Mutating a minibinder against arsenate reductase

The binder in this tutorial covers a patch of bacterial arsenate reductase made of helices and the loops that join them, where acidic side chains lie alongside hydrophobic ones. It is a 75-residue minibinder that meets this surface mainly through its first two helices.

Target sequence: MTTITIYHNPRCSKSRAALAILKEKGHTANIIEYLKQGVSEQEIQQLLNQLDLSIADILRQNEDYYKTHKLNTIIDEKSLINHLIQAPKLLQRPIVIYNNKAIIARPPERVLEIL

Starting binder sequence: SNREIFQRIKQYLKGRTLLRREMKHLVKILRNIKRRDGKIAGPVQELIDFMNALIASVKPGETATVVLSQKMLSQ

Modelled complex:
């Protein structure tokens, strides 16, 4: 893995701050605007592996979709992944990937942990 | 209900092979099962402790087959 990848939302201040830190440190990032592209099941599984987090840890619980569909009650990972595919806004951001490691950059300075 | 969610999780776990992160997700759900006094009931805590021990025994991305004791199943 020779490239830094960021799952990015330009309207999110923490996502912008993480990208700015990467640029300040001299890195060029491959930017994935997941709200435009969506996320596939394979991408989600890879993110979970690289983050070493549960599906619940990468879902934004304050989203209306999360509440309306009662995602807190779903016990199987596959069903939650399918919901994330349907509603990419559920994805916690930013996620930064470098050298087969990933982190959720909240706070944005966490990007320094994988550089 | 809390009892319904607890029983659903036990049925889901019965003999199932799960990824480490899937077990971590179930533990998060179990931790939200609380009595009115805010405490976690003994049988729920016992399952949490069992699952956490199993989680600790496998590496990220690995699986384990969950075998619940007869006591755990009956509670």
């Amino acid at each position: 893995m020779t490239t830094i990848t960021i799952y990015h939302n330009p309207r999110c201040s923490k996502s912008r701050a993480a990208l700015a830190i990467l640029k300040e440190k001299g890195h060029t990032a491959n930017i994935i605007e997941y709200l435009k592209q969506g996320v596939s099941e394979q991408e989600i599984q890879q993110l979970l592996n690289q983050l070493d987090l549960s599906i619940a840890d990468i879902l934004r619980q304050n989203e209306d979709y999360y509440k309306t569909h009662k995602l807190n009650t779903i016990i199987d990972e596959k069903s939650l992944i399918n919901h994330l595919i349907q509603a990419p806004k559920l994805l916690q951001r930013p996620i930064v990937i470098y050298n087969n490691k990933a982190i959720i950059a909240r706070p944005p300075e966490r990007v320094l942990e994988i550089l | 209900s809390n009892r319904e969610i607890f029983q659903r999780i036990k049925q889901y776990l019965k003999g199932r092979t799960l990824l480490r992160r899937e077990m971590k997700h179930l533990v998060k759900i179990l931790r939200n099962i609380k009595r009115r006094d805010g405490k976690i009931a003994g049988p729920v805590q016992e399952l949490i402790d069992f699952m956490n021990a199993l989680i600790a025994s496998v590496k990220p991305g690995e699986t384990a087959t969950v075998v619940l004791s007869q006591k755990m199943l009956s509670q």

Every complex described here is a computed model, and every binding outcome is a prediction rather than a measurement. Each mutant is built from the best design so far and compared with it, and mutations always refer to the binder.

The first mutant, R20F/R21Q/H25L, changes three residues in helix 2. Binder R20 forms a salt bridge with target D52. Binder R21 lies against target L48, hydrogen-bonds to N49 and pairs with E77, while binder H25 touches target I55 and I75 and hydrogen-bonds to the I74 backbone. The combination is predicted to be severely damaging, and no reliable bound arrangement emerges. Losing two positive charges that face acidic residues is a plausible cause, though the three effects cannot be separated here.

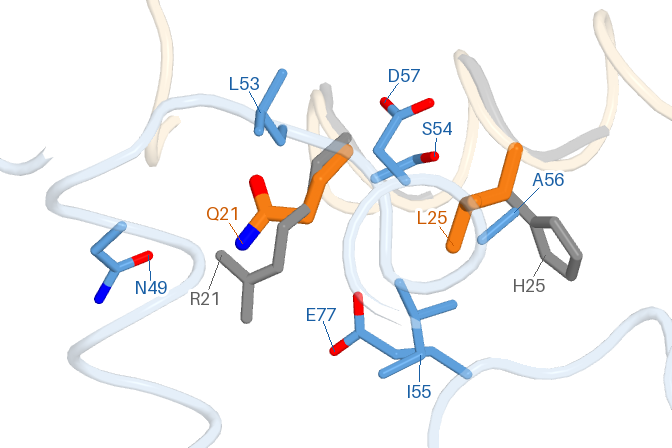
H25L and R21Q laid onto the earlier design's pose near target N49, I55 and E77, with old side chains in gray, new ones in orange and target residues in blue. Each close-up shows one of several predicted models, with close polar atoms joined by dashes; the text follows the consensus of the predictions, so the two can differ.

R20Y changes only the arginine that pairs with target D52. It is expected to reduce affinity sharply, and the binder can no longer be placed with confidence. Tyrosine can donate a hydrogen bond but has no positive charge, which suggests that the salt bridge matters.

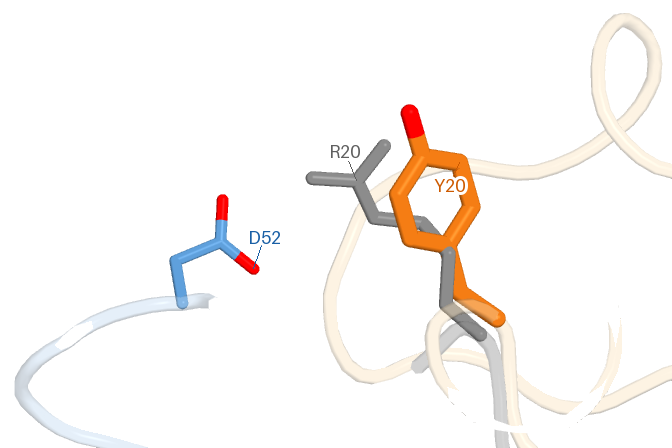
R20Y beside target D52.

E22A shortens a helix 2 glutamate that rests against target E77, putting two negative charges close together. The mutation is predicted to be damaging. Alanine only grazes E77, although binder Y12 gains a hydrogen bond to target D76. The packing of the longer side chain may be worth more than the relief from repulsion.

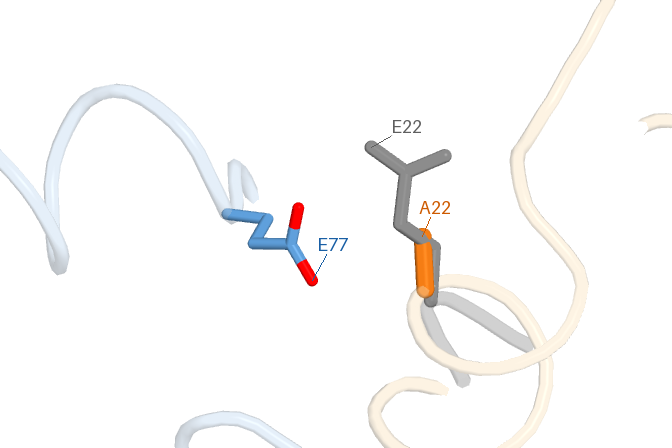
E22A beside target E77.

R21K keeps the positive charge of the residue that contacts target L48, N49 and E77. A large reduction in affinity is expected, with no dependable pose. Charge alone appears insufficient: arginine's broad guanidinium group can bridge several partners, which the shorter lysine may be unable to do.

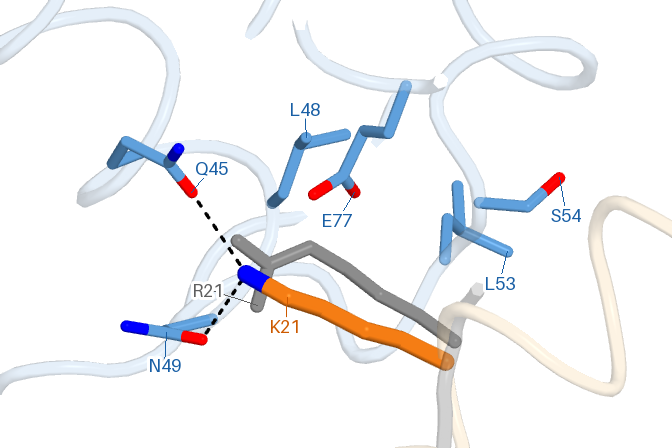
R21K among target L48, N49 and E77.

In helix 1, Y12L replaces a tyrosine that lies across target I75 and D76. This is predicted to be highly damaging. Leucine keeps the contact with I75 but loses D76, so the reach of the aromatic side chain probably helps to cover this loop.

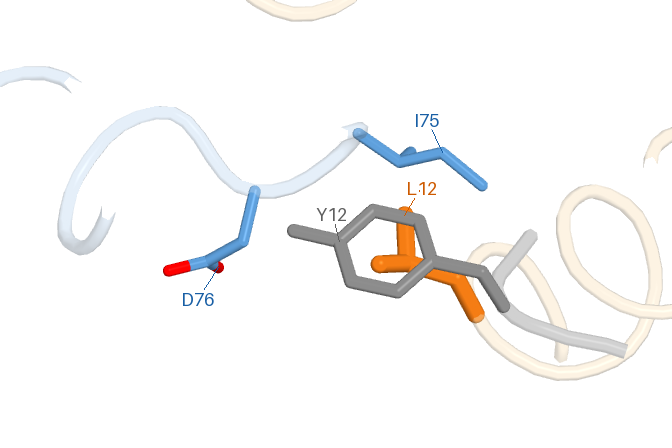
Y12L next to target I75 and D76.

I5F, also in helix 1, enlarges an isoleucine that has no consistent contact with the target. It is predicted to be advantageous. The phenylalanine reaches target T73 and I75, probably burying surface that isoleucine leaves open. The I5F mutant becomes the best design so far.

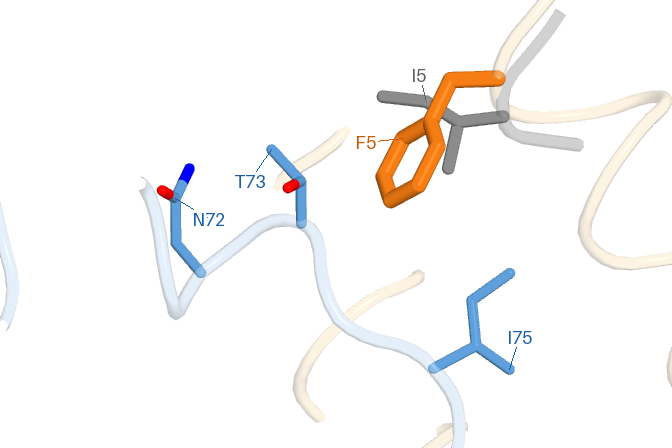
I5F near target N72, T73 and I75.

I29Y puts an aromatic ring in place of a helix 2 isoleucine that touches target I75. The mutation is expected to reduce affinity. Tyrosine hydrogen-bonds to the backbone of target L71 and I74 and lies against N72 and I74, but it gives up I75. Binder H25 also loses its bond to the target I74 backbone and its contact with L80. The new hydrogen bonds apparently fail to repay the disturbance.

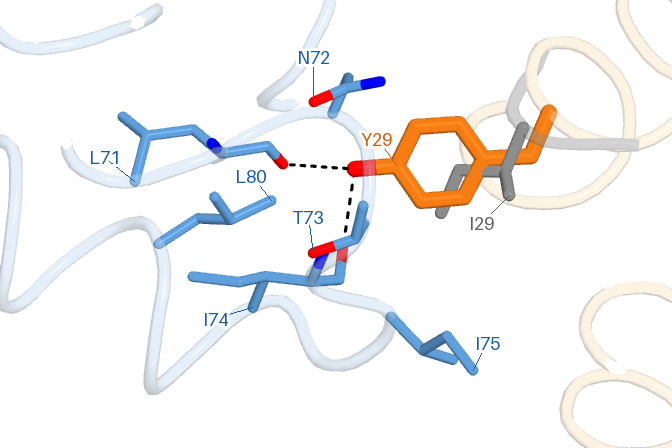
I29Y among target L71, N72, I74 and I75.

F5Y/R20V/E22D alters the ring on target T73 and I75, the arginine paired with target D52 and the glutamate beside target E77. Together these are predicted to be severely damaging, leaving no trustworthy model of the contacts. Given the result for R20Y, the missing salt bridge is a likely contributor, but neither F5Y nor E22D can be judged alone.

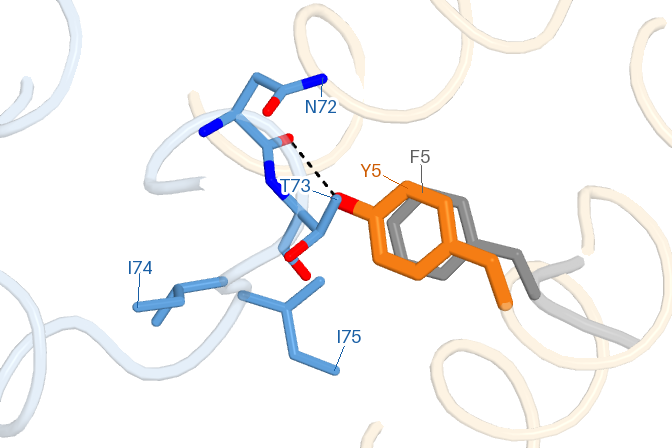
F5Y near target T73 and I75.

I29L exchanges the isoleucine on target I75 for its isomer. It is expected to enhance affinity. Leucine touches the same target residue, so the contacts do not explain the gain; its different branching may fit better without the bulk of tyrosine. The best design so far now carries I5F/I29L.

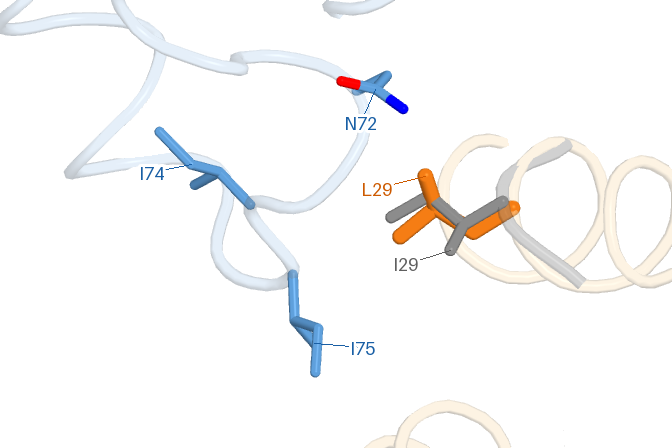
I29L near target N72, I74 and I75.

R21I places a branched hydrophobic residue where arginine meets target L48, N49 and E77. The change is predicted to be very damaging, and the binder's position becomes uncertain. Isoleucine can supply neither the hydrogen bond nor the salt bridge. Taken with R21K, this points to a need for arginine's shape as well as its charge.

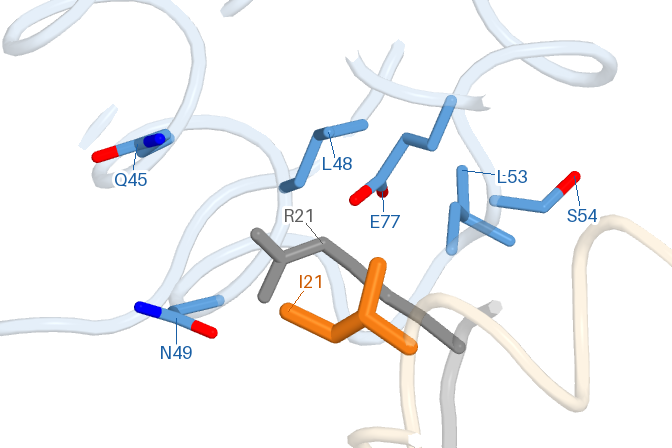
R21I among target L48, N49 and E77.

F5V swaps the ring that touches target T73 and I75 for a small aliphatic side chain. Affinity is expected to fall. Like the original isoleucine, valine makes no lasting contact, supporting the idea that this position needs enough length to reach the target.

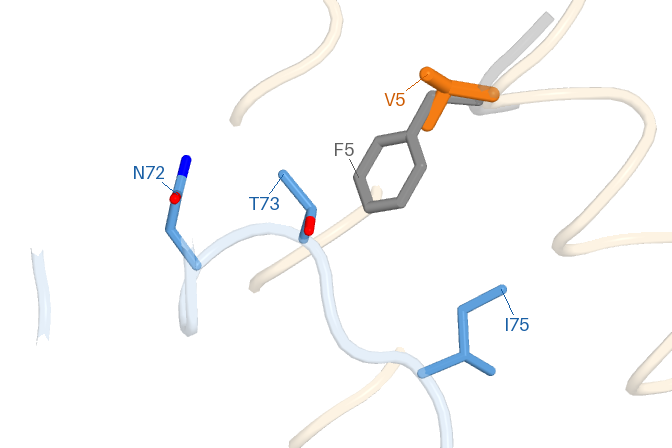
F5V near target T73 and I75.

Q11E adds a negative charge at a helix 1 position with no regular target partner. It is predicted to be tolerated, with little change either way. The glutamate also stays clear of the target, which may explain the result, although binder H25 loses its hydrogen bond to the target I74 backbone. The mutation is not kept.

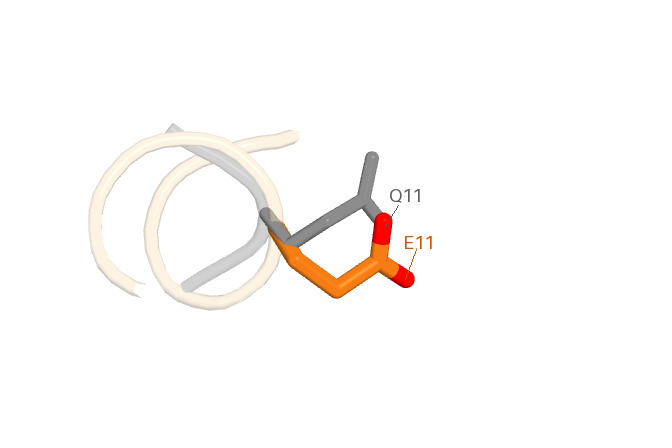
Q11E, with no target residue close enough to be drawn.

E22Q removes the charge from the glutamate that rests against target E77 while preserving its size. Predicted affinity is essentially unchanged. Glutamine keeps the packing and adds a hydrogen bond to E77, and binder Y12 gains one to target D76, yet these bring no clear benefit. Alongside E22A, this suggests that length matters more than charge here. The best design so far retains E22.

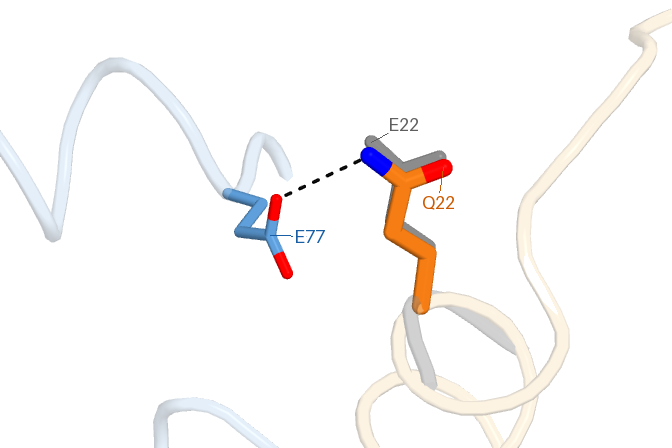
E22Q beside target E77.

L26I/K28H/M72Q combines two mutations in helix 2 with one in helix 4. Binder L26 only brushes target I75, binder K28 lies against target D57 and forms a salt bridge with it, and binder M72 has no persistent target contact. The set is predicted to be advantageous. Binder I26 still just brushes I75, H28 now rests on target A56, and binder Q72 remains out of contact. Both the salt bridge and a hydrogen bond from binder H25 to the target I75 backbone are lost, so the contacts offer no clear explanation, and no single mutation can take the credit. All three join the best design so far.

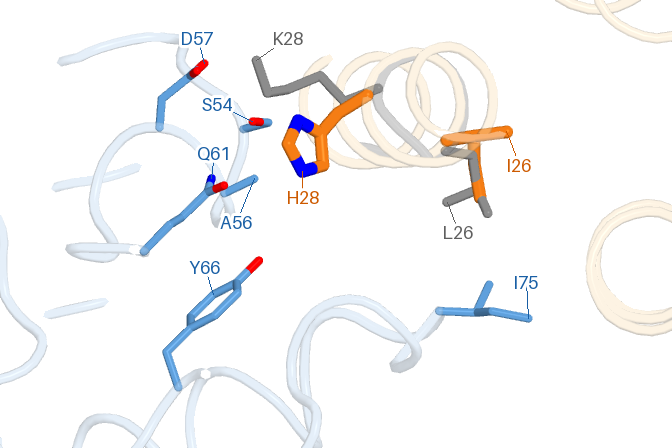
K28H and L26I near target A56, D57 and I75.

Y12T/R21K/L29D changes the tyrosine on target I75 and D76, the arginine that meets target L48, N49 and E77, and the leucine on target I75. This mutant is expected to reduce affinity greatly and yields no convincing pose. R21K is already strongly unfavorable alone, and a smaller residue at 12 and a charge beside hydrophobic I75 may add to the cost.

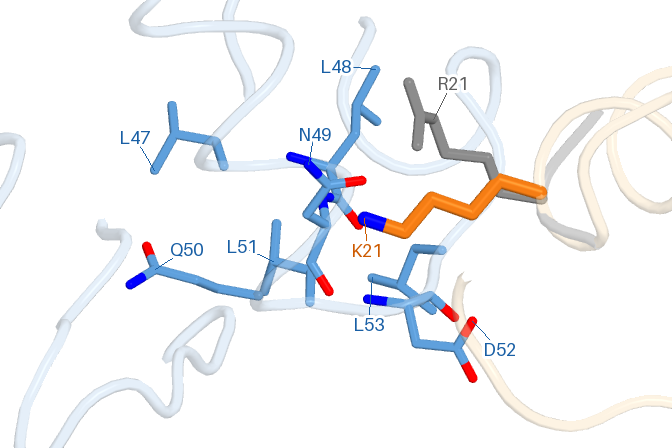
R21K laid onto the earlier design's pose near target L48, N49 and D52.

I9P replaces a helix 1 isoleucine that sits against target I75. It is predicted to be severely damaging. Proline makes no stable contact, and binder F5, Y12 and E22 lose their packing against target T73, D76 and E77, respectively. Binder N2 instead touches target I75 and hydrogen-bonds to the backbone of T73 and I75. Proline lacks the backbone NH that a helix uses for hydrogen bonding, so it probably distorts helix 1 and shifts how the binder sits.

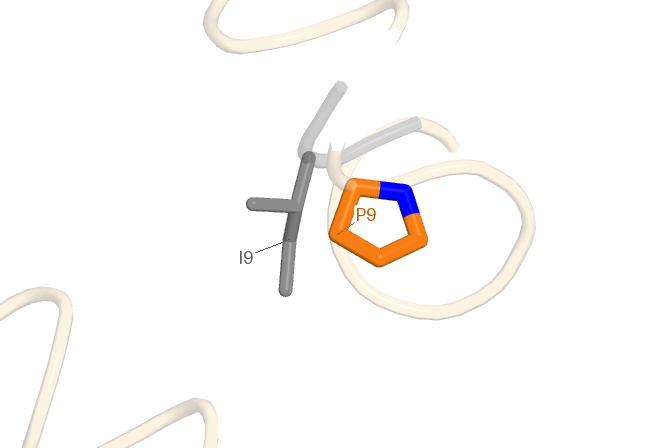
I9P, with the old binder laid onto the new pose and no target residue close enough to be drawn.

The best design overall carries I5F/L26I/K28H/I29L/M72Q. It is predicted to bind far better than the starting design, and its interface is modeled with confidence.

Final binder sequence: SNREFFQRIKQYLKGRTLLRREMKHIVHLLRNIKRRDGKIAGPVQELIDFMNALIASVKPGETATVVLSQKQLSQ

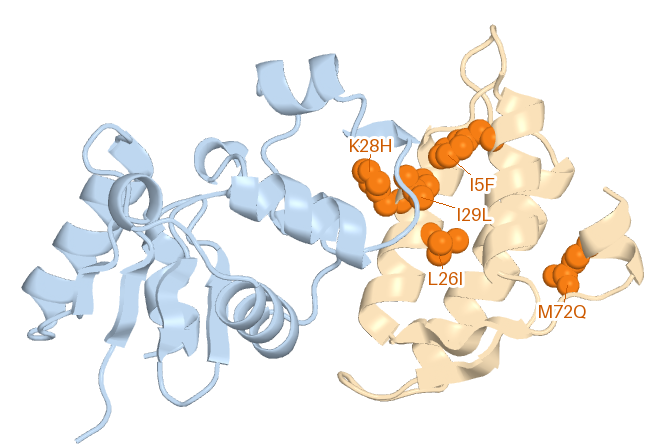
The final complex, with the target in pale blue, the binder in pale orange and side chains that differ from the start as orange spheres.

The predictions favor a binder that surrounds target I75 with well-fitted side chains. From helix 1, that means phenylalanine at 5, isoleucine at 9 and tyrosine at 12, with R8 also touching. From helix 2, it means leucine at 29 beside H25, which contacts target I55, I75, L80 and the I74 backbone, although H25 is never changed on its own.

The neighboring acidic surface favors arginines at binder positions 20 and 21, the first for target D52 and the second for target L48, N49 and E77. Binder K24 and P60 add contacts with D52 in the final model. Binder position 22 accepts glutamate or glutamine, and histidine at 28 is favored as part of L26I/K28H/M72Q. The changes to avoid are replacing R20 or R21 (the latter even with lysine), shrinking the side chains at 5, 12 or 22, putting a bulky tyrosine at 29, and introducing proline into helix 1 at position 9.